User: The target is a DUF7344 domain-containing protein from Halorussus.

Target sequence: MSNGSDRTERELRALASRERRAVLEHFVATETAVADIEVLCCKVASARADGGGESPSTDPARVELHHVHLPTLADCDLVEYDSRSGTVRYKADEAVEELLAALATFEAER

Starting nanobody, numbered sequentially: QVQLVETGGGLVQPGGSLRLSCTASGFTGSIGLFTWYRQAPGKQRELVAVIITGLDLTNYTDSVRGRFTISRDNTKNMVYLQMNSLKPEDTAVYYCNVNLTSSWGQGTQVTVSS

Modelled complex:
């Protein structure tokens, strides 16, 4: 069993979530390596609301970001959370960015 | 190592249908990103449809939405592209790919002409 195959499967599972894609897309679109966790909470809240027109709620998004999304992305070595500064560092990965680009069509379709 | 073979292309009239098949020999993952691309003469290869197998997630480029359906037969390790309401602008060589590998099959020609 190849470690490369297991890594790709784990990455696809991580990227299957609209919320996690929104977090990574923020870093790619702004070309930044570091973001305040509150900015990412807003991205998650917007992705959860699915563009439904009402203001996104950050309370559920914050819970999901801290307990689901950041751990999942960190497990793939894509982010690191610094609790002292309240910031998240994106660890750029060319293969993951290619996967992210291919999956971007999901945002248009639902 | 994965080998990709596309089949099912042909010549059809506008409004017709074709079903393309993609065989990914050597693919063993329980989850995979399968994509269909197409390349028309003088144009760059463009994304048509994607499926993440095992998670039931599919999507399509705008020009084929509502006309094409991507699916997988888990028992045969095959991915399909059902193409309905075909138009002349769908004429291209169609390629499939798994997990964005650099290895490509020879593709299958689809020609829509009256």
């Amino acid at each position: 069993m190849s470690n490369g195959s297991d890594r790709t499967e784990r990455e696809l599972r991580a990227l299957a979530s609209r919320e996690r894609r929104a977090v990574l897309e923020h870093f790619v679109a702004t070309e930044t390596a570091v973001a305040d966790i509150e900015v990412l909470c807003c991205k998650v809240a917007s992705a959860r609301a699915d563009g439904g027109g009402e203001s996104p709620s950050t309370d559920p998004a914050r819970v999901e970001l801290h307990h689901v999304h950041l751990p999942t992305l960190a497990d793939c070595d894509l982010v690191e959370y610094d609790s002292r500064s309240g910031t998240v560092r994106y660890k750029a990965d060319e293969a993951v960015e290619e996967l992210l680009a291919a999956l971007a069509t999901f945002e248009a379709e639902r | 190592q994965v080998q990709l073979v596309e089949t099912g292309g042909g010549l059809v009239q506008p409004g017709g249908s074709l079903r393309l098949s993609c065989t990914a020999s050597g693919f063993t993952g329980s989850i995979g990103l399968f994509t269909w691309y197409r390349q028309a003469p003088g144009k760059q290869r463009e994304l048509v449809a994607v499926i993440i197998t095992g998670l039931d997630l599919t999507n399509y480029t705008d020009s084929v939405r509502g006309r094409f359906t991507i699916s997988r037969d888990n028992t045969k390790n095959m991915v399909y592209l059902q193409m309905n309401s075909l138009k002349p602008e769908d004429t291209a060589v169609y390629y499939c790919n798994v997990n964005l590998t650099s290895s490509w099959g020879q593709g299958t020609q689809v020609t829509v002409s009256s």

Expert: Nothing here is measured in a lab: the structures and every mutation's effect are computed predictions.

User: What is the expected binding outcome of mutating the binder's leucine 100 to phenylalanine?

Expert: Probably diminished binding. Neither the starting design nor this CDR3 variant has a reliable pose, so contacts cannot explain the drop.

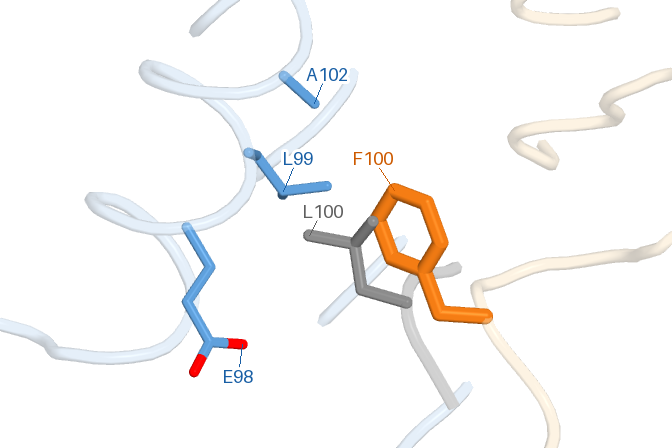
Leucine 100 to phenylalanine with target Glu98, Leu99 and Ala102 (old side chain gray, new orange, target blue). Each close-up shows one of several predicted models, with close polar atoms joined by dashes; the description keeps to bonds found in a majority of the models.

User: Determine whether binding rises after changing asparagine 99 to serine.

Expert: No, it is predicted to fall. With this smaller polar residue in CDR3, the binder's placement remains uncertain.

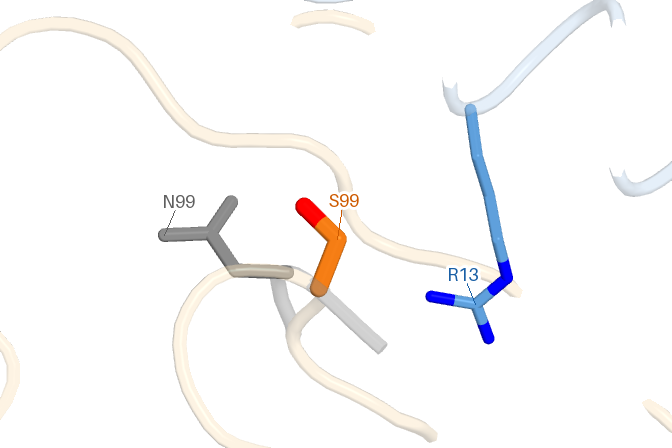
Asparagine 99 to serine with target Arg13, the old binder overlaid on the new pose.

User: How's binding affected by leucine 33 to isoleucine?

Expert: Negatively, in the prediction. This CDR1 mutation only moves a hydrophobic branch, and there are no dependable contacts to compare.

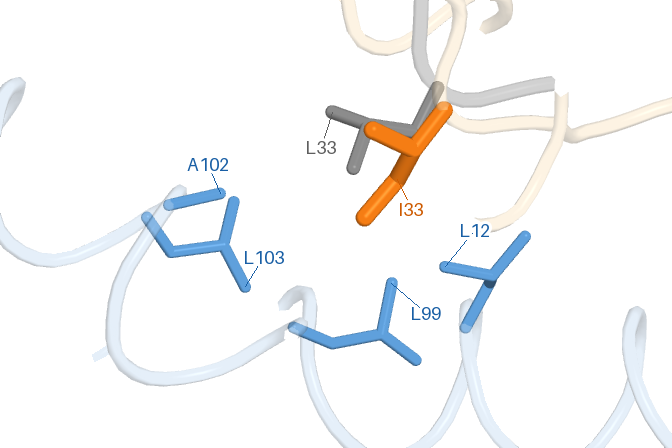
Leucine 33 to isoleucine with target Leu12, Leu99 and Leu103.

User: What is expected from serine 30 to aspartate with glycine 32 to arginine?

Expert: Probably weaker binding. CDR1 gains two opposite charges, but the binder still has no settled pose.

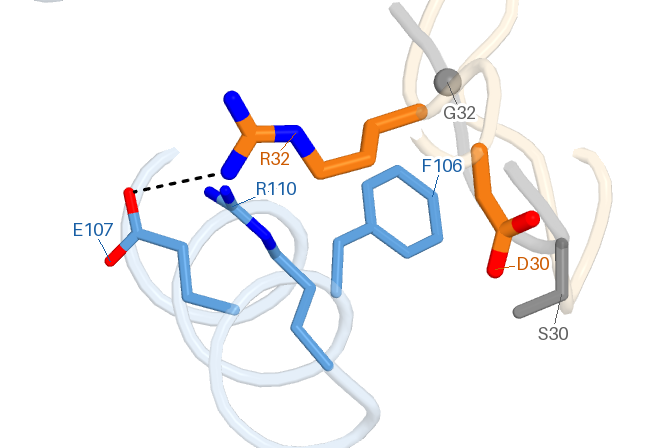
Serine 30 to aspartate and glycine 32 to arginine with target Phe106, Glu107 and Arg110, the old binder overlaid on the new pose.

User: Does binding rise after asparagine 59 to tyrosine, asparagine 99 to methionine and leucine 100 to lysine?

Expert: No, predicted binding falls. The mutations span CDR2 and CDR3, and without a trustworthy pose none can be singled out.

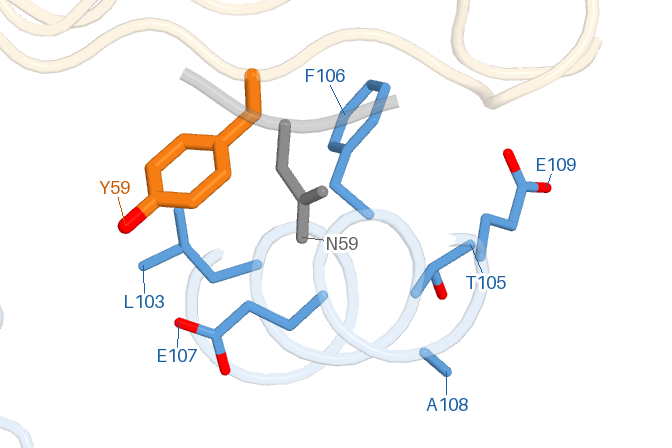
Asparagine 59 to tyrosine with target Leu103, Thr105 and Phe106.

User: How's binding affected by threonine 58 to tyrosine with asparagine 59 to tryptophan?

Expert: Negatively, as modelled. Two large aromatics in CDR2 offer more surface for packing, yet no clear interface forms.

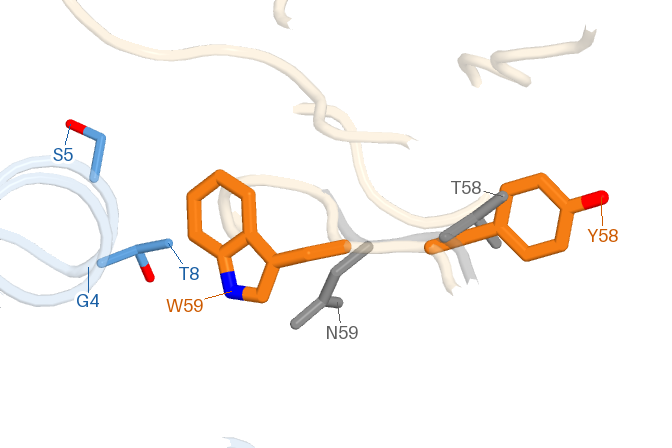
Threonine 58 to tyrosine and asparagine 59 to tryptophan with target Gly4, Ser5 and Thr8, the old binder overlaid on the new pose.

User: What is the expected outcome of serine 30 to tryptophan with glycine 32 to valine?

Expert: Probably diminished binding. A bulkier, more hydrophobic CDR1 leaves the pose unresolved, and the starting sequence remains the working design.

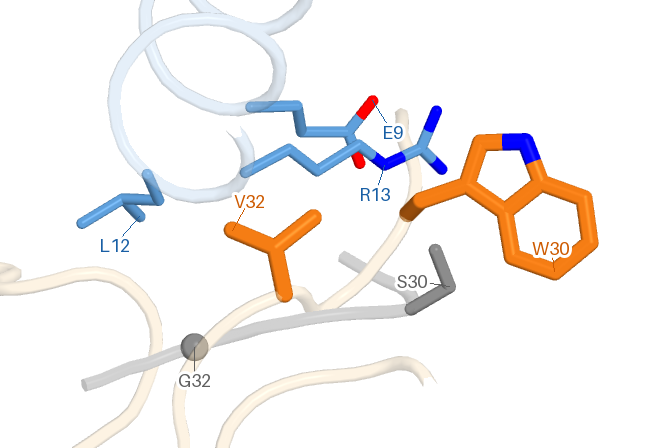
Serine 30 to tryptophan and glycine 32 to valine with target Glu9, Leu12 and Arg13.

User: Determine whether binding rises after leucine 55 to valine.

Expert: Yes, it is predicted to rise, and a credible pose appears against the target's helices. Val55 in CDR2 only grazes target Ala16, too little to explain the gain. This becomes the working design.

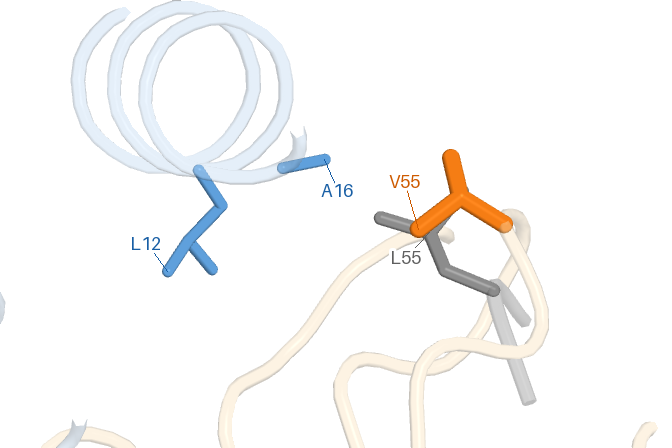
Leucine 55 to valine with target Leu12 and Ala16.

User: How's binding affected by serine 30 to glutamine, leucine 100 to isoleucine and serine 102 to lysine?

Expert: Positively, in the prediction. Gln30 keeps the backbone hydrogen bond to target Glu9 but loses serine's additional bond to it. Ile100 still packs against target Glu98 and Leu99, though no longer Ala102, and CDR3 position 102 has no stable contact before or after.

Elsewhere, binder Leu33 gains packing on target Leu103, and binder Leu57 on Ala16. The benefit may come from this closer hydrophobic fit, though no single mutation can be credited. All three carry forward.

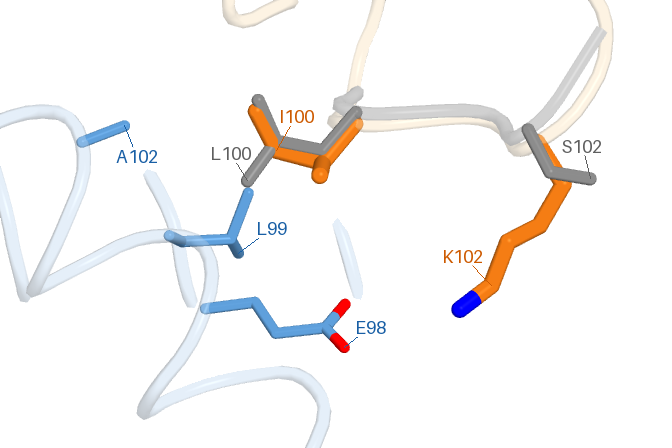
Leucine 100 to isoleucine and serine 102 to lysine with target Glu98, Leu99 and Ala102.

User: What is expected from leucine 33 to arginine, leucine 57 to valine and asparagine 99 to glycine?

Expert: Probably greatly diminished binding, with no reliable pose left. Binder Leu33 sits against target Leu12, Leu99 and Leu103, an oily patch likely to disfavor a charge. Leu57's packing on target Ala16 and Asn99's light contacts are also at stake, so the cause is not isolated. The working design stays.

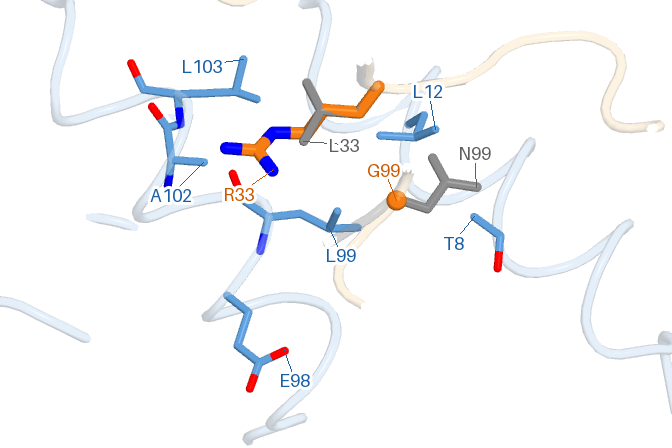
Leucine 33 to arginine and asparagine 99 to glycine with target Thr8, Leu12, Leu99 and Leu103, overlaid on the earlier pose.

User: Does binding rise after valine 50 to tyrosine with valine 55 to leucine?

Expert: Yes, predicted binding rises. In CDR2, Val50 packs only on target Phe106, while Tyr50's larger ring also reaches Leu103. The restored Leu55 trades a faint touch on target Ala16 for packing on Arg13.

These gains seem to outweigh the packing lost by binder Leu33 on target Leu99 and binder Ile52 on target Leu103. Both mutations join the working design, and valine is evidently not essential at 55.

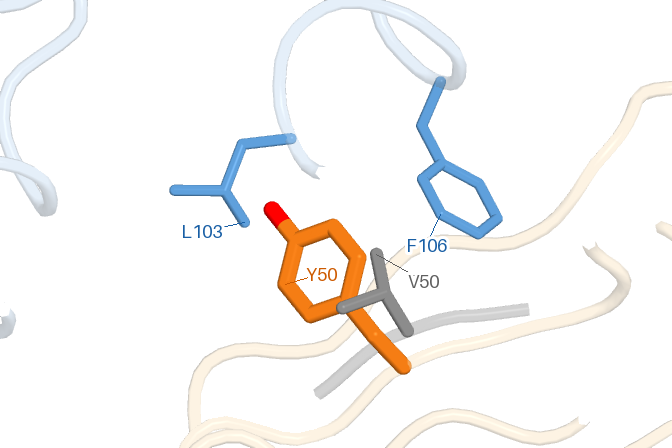
Valine 50 to tyrosine with target Leu103 and Phe106.

User: How's binding affected by glycine 29 to alanine, leucine 33 to aspartate and lysine 102 to histidine?

Expert: Very negatively, as modelled, and the pose becomes uncertain. Gly29 only brushes target Ser5 and Glu9, but aspartate replaces a leucine packed on target Leu12 and Leu103. Binder Lys102 by now forms a salt bridge with target Glu98, which a mostly neutral histidine would struggle to keep. Either loss could matter, and the mutations are dropped.

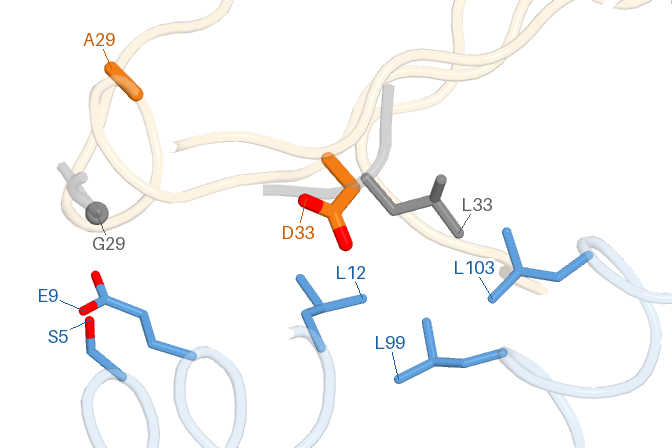
Glycine 29 to alanine and leucine 33 to aspartate with target Glu9, Leu12 and Leu103, overlaid on the earlier pose.

User: What is the expected outcome of asparagine 99 to methionine?

Expert: Probably diminished binding. Binder Asn99 packs on target Thr8, and methionine keeps that contact while also reaching Leu12. The contacts don't explain the decline, which shows that extra packing need not help. Asn99 stays.

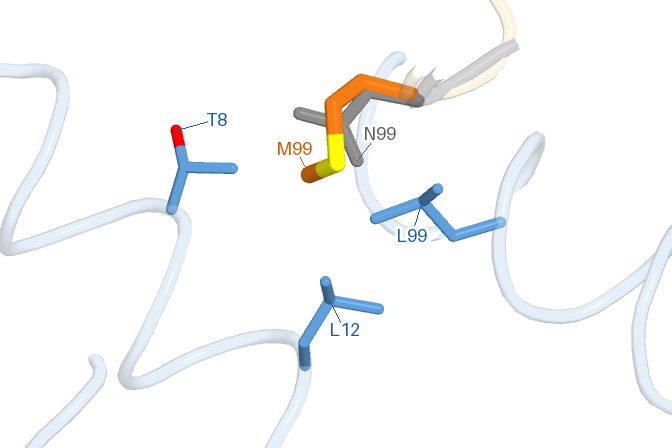
Asparagine 99 to methionine with target Thr8, Leu12 and Leu99.

User: Determine whether binding rises after isoleucine 52 to valine.

Expert: Yes, it is predicted to rise. Both side chains at this CDR2 position only skim target Leu12 and Leu103. However, binder Tyr50 gains a hydrogen bond to the backbone of target Leu103, and Ile100 picks up packing on target Glu98. Removing one carbon may let the binder settle more closely. Val52 enters the working design.

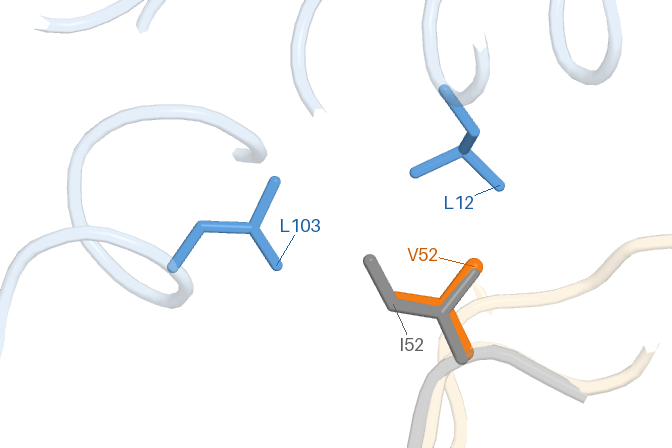
Isoleucine 52 to valine with target Leu12 and Leu103.

User: How's binding affected by glycine 29 to leucine, isoleucine 31 to proline and tyrosine 50 to leucine?

Expert: Very negatively, in the prediction, with no dependable pose. Ile31 in CDR1 packs on target Glu9, Leu12 and Arg13 and makes a backbone hydrogen bond to Glu9, which proline, lacking an amide hydrogen, may disrupt. Leucine at 50 lacks tyrosine's ring and hydroxyl, and at 29 it adds bulk near target Ser5 and Glu9. Any of these could contribute, and none is kept.

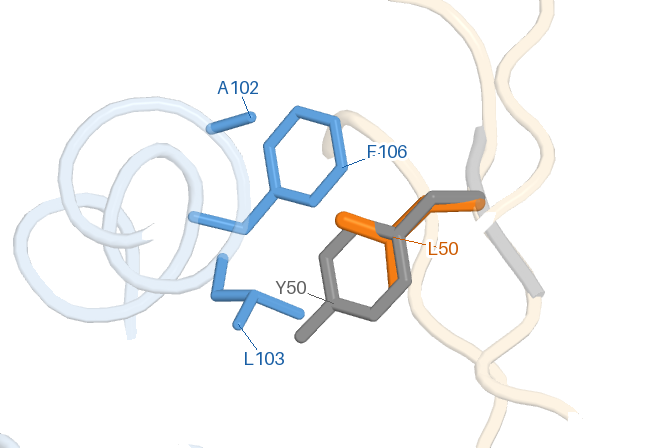
Tyrosine 50 to leucine with target Ala102, Leu103 and Phe106, overlaid on the earlier pose.

User: What is expected from tyrosine 50 to valine, leucine 55 to valine and isoleucine 100 to arginine?

Expert: Probably much weaker binding, and the pose is no longer reliable. The valines undo an earlier gain, but both have appeared in a well-defined complex. That casts suspicion on arginine, which replaces an isoleucine packed on target Glu98, Leu99 and Ala102, though this step doesn't isolate it. The working design stands.

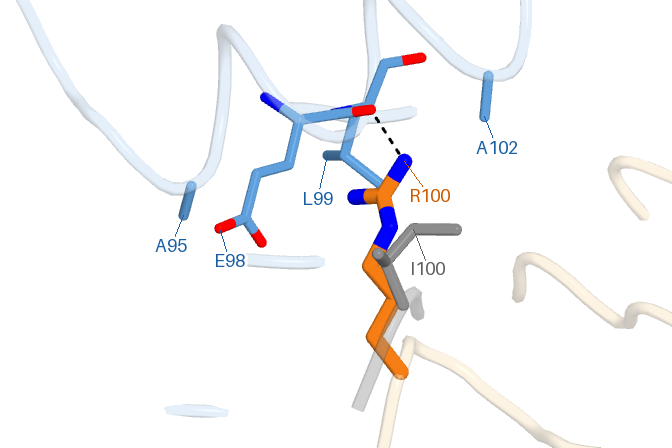
Isoleucine 100 to arginine with target Glu98, Leu99 and Ala102.

User: Does binding rise after leucine 57 to aspartate?

Expert: No, it is predicted to fall sharply, leaving no convincing pose. Leu57 in CDR2 covers target Ala16, whose methyl group offers a carboxylate nothing to pair with. This single mutation suggests the position needs a nonpolar side chain, so Leu57 stays.

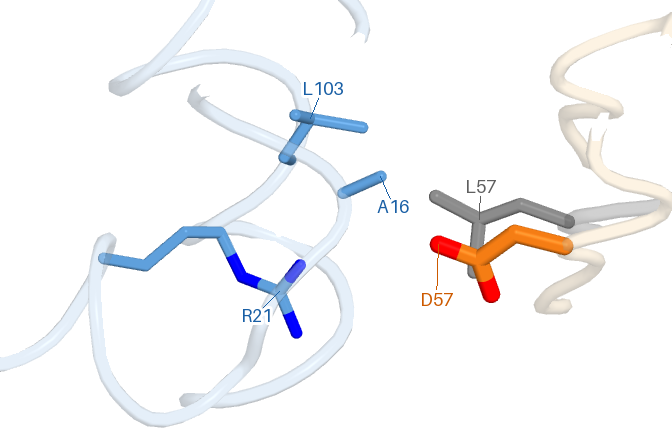
Leucine 57 to aspartate with target Ala16, Arg21 and Leu103.

User: How's binding affected by tyrosine 50 to arginine?

Expert: Very negatively, as modelled. Arg50 packs on target Ala102 and Phe106 but loses tyrosine's packing and hydrogen bond at Leu103, and the pose shifts. Binder Val52 and Leu57 move onto target Phe106, and Asn59 bonds to the backbone of target Thr105.

Meanwhile, binder Ile31, Leu33 and Leu47 lose their holds on target Glu9, Leu103 and Ala102, respectively. A flexible, charged side chain seems a poor substitute for the ring, so Tyr50 stays.

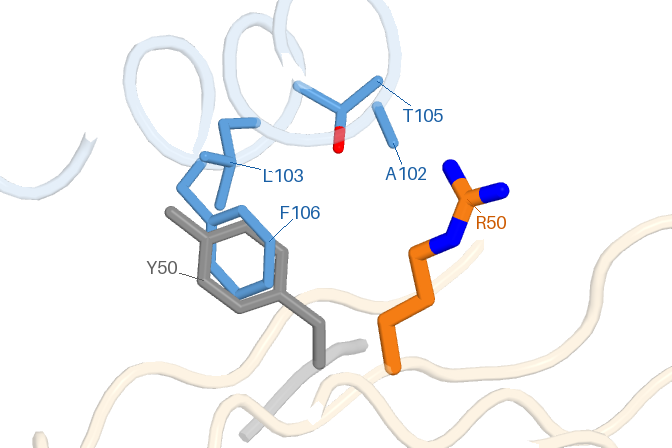
Tyrosine 50 to arginine with target Ala102, Leu103, Thr105 and Phe106.

User: Which design is best overall?

Expert: The one from the isoleucine 52 to valine step, predicted to bind far better than the start and with a confident interface. Its new residues are Gln30, Tyr50, Val52, Ile100 and Lys102.

Final sequence: QVQLVETGGGLVQPGGSLRLSCTASGFTGQIGLFTWYRQAPGKQRELVAYIVTGLDLTNYTDSVRGRFTISRDNTKNMVYLQMNSLKPEDTAVYYCNVNITKSWGQGTQVTVSS

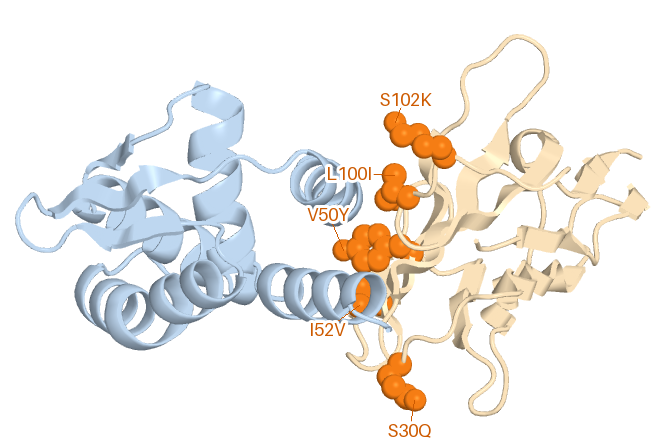
The final complex, with the target pale blue, the binder pale orange and side chains that differ from the start as orange spheres.

User: What does this target want from a binder?

Expert: The predictions favor nonpolar cover for its helical face: binder Ile31 and Leu33 against target Leu12, Leu33 also against Leu99 and Leu103, Leu57 on Ala16, and Ile100 on Glu98, Leu99 and Ala102. Binder Tyr50 supplies a ring for target Leu103 and Phe106 plus a hydrogen bond, helped by a compact valine at 52. Framework Leu47 and Thr61, along with Asn59, also surround target Phe106, while binder Leu55 rests on target Arg13.

The favored polar contacts include backbone hydrogen bonds from binder Gln30 and Ile31 to target Glu9, and a salt bridge from binder Lys102 to target Glu98. The predictions disfavor aspartate at binder position 57, arginine at 50 and methionine at 99. Charges at 33 or 100 and proline at 31 also look risky, though they appear only alongside other mutations.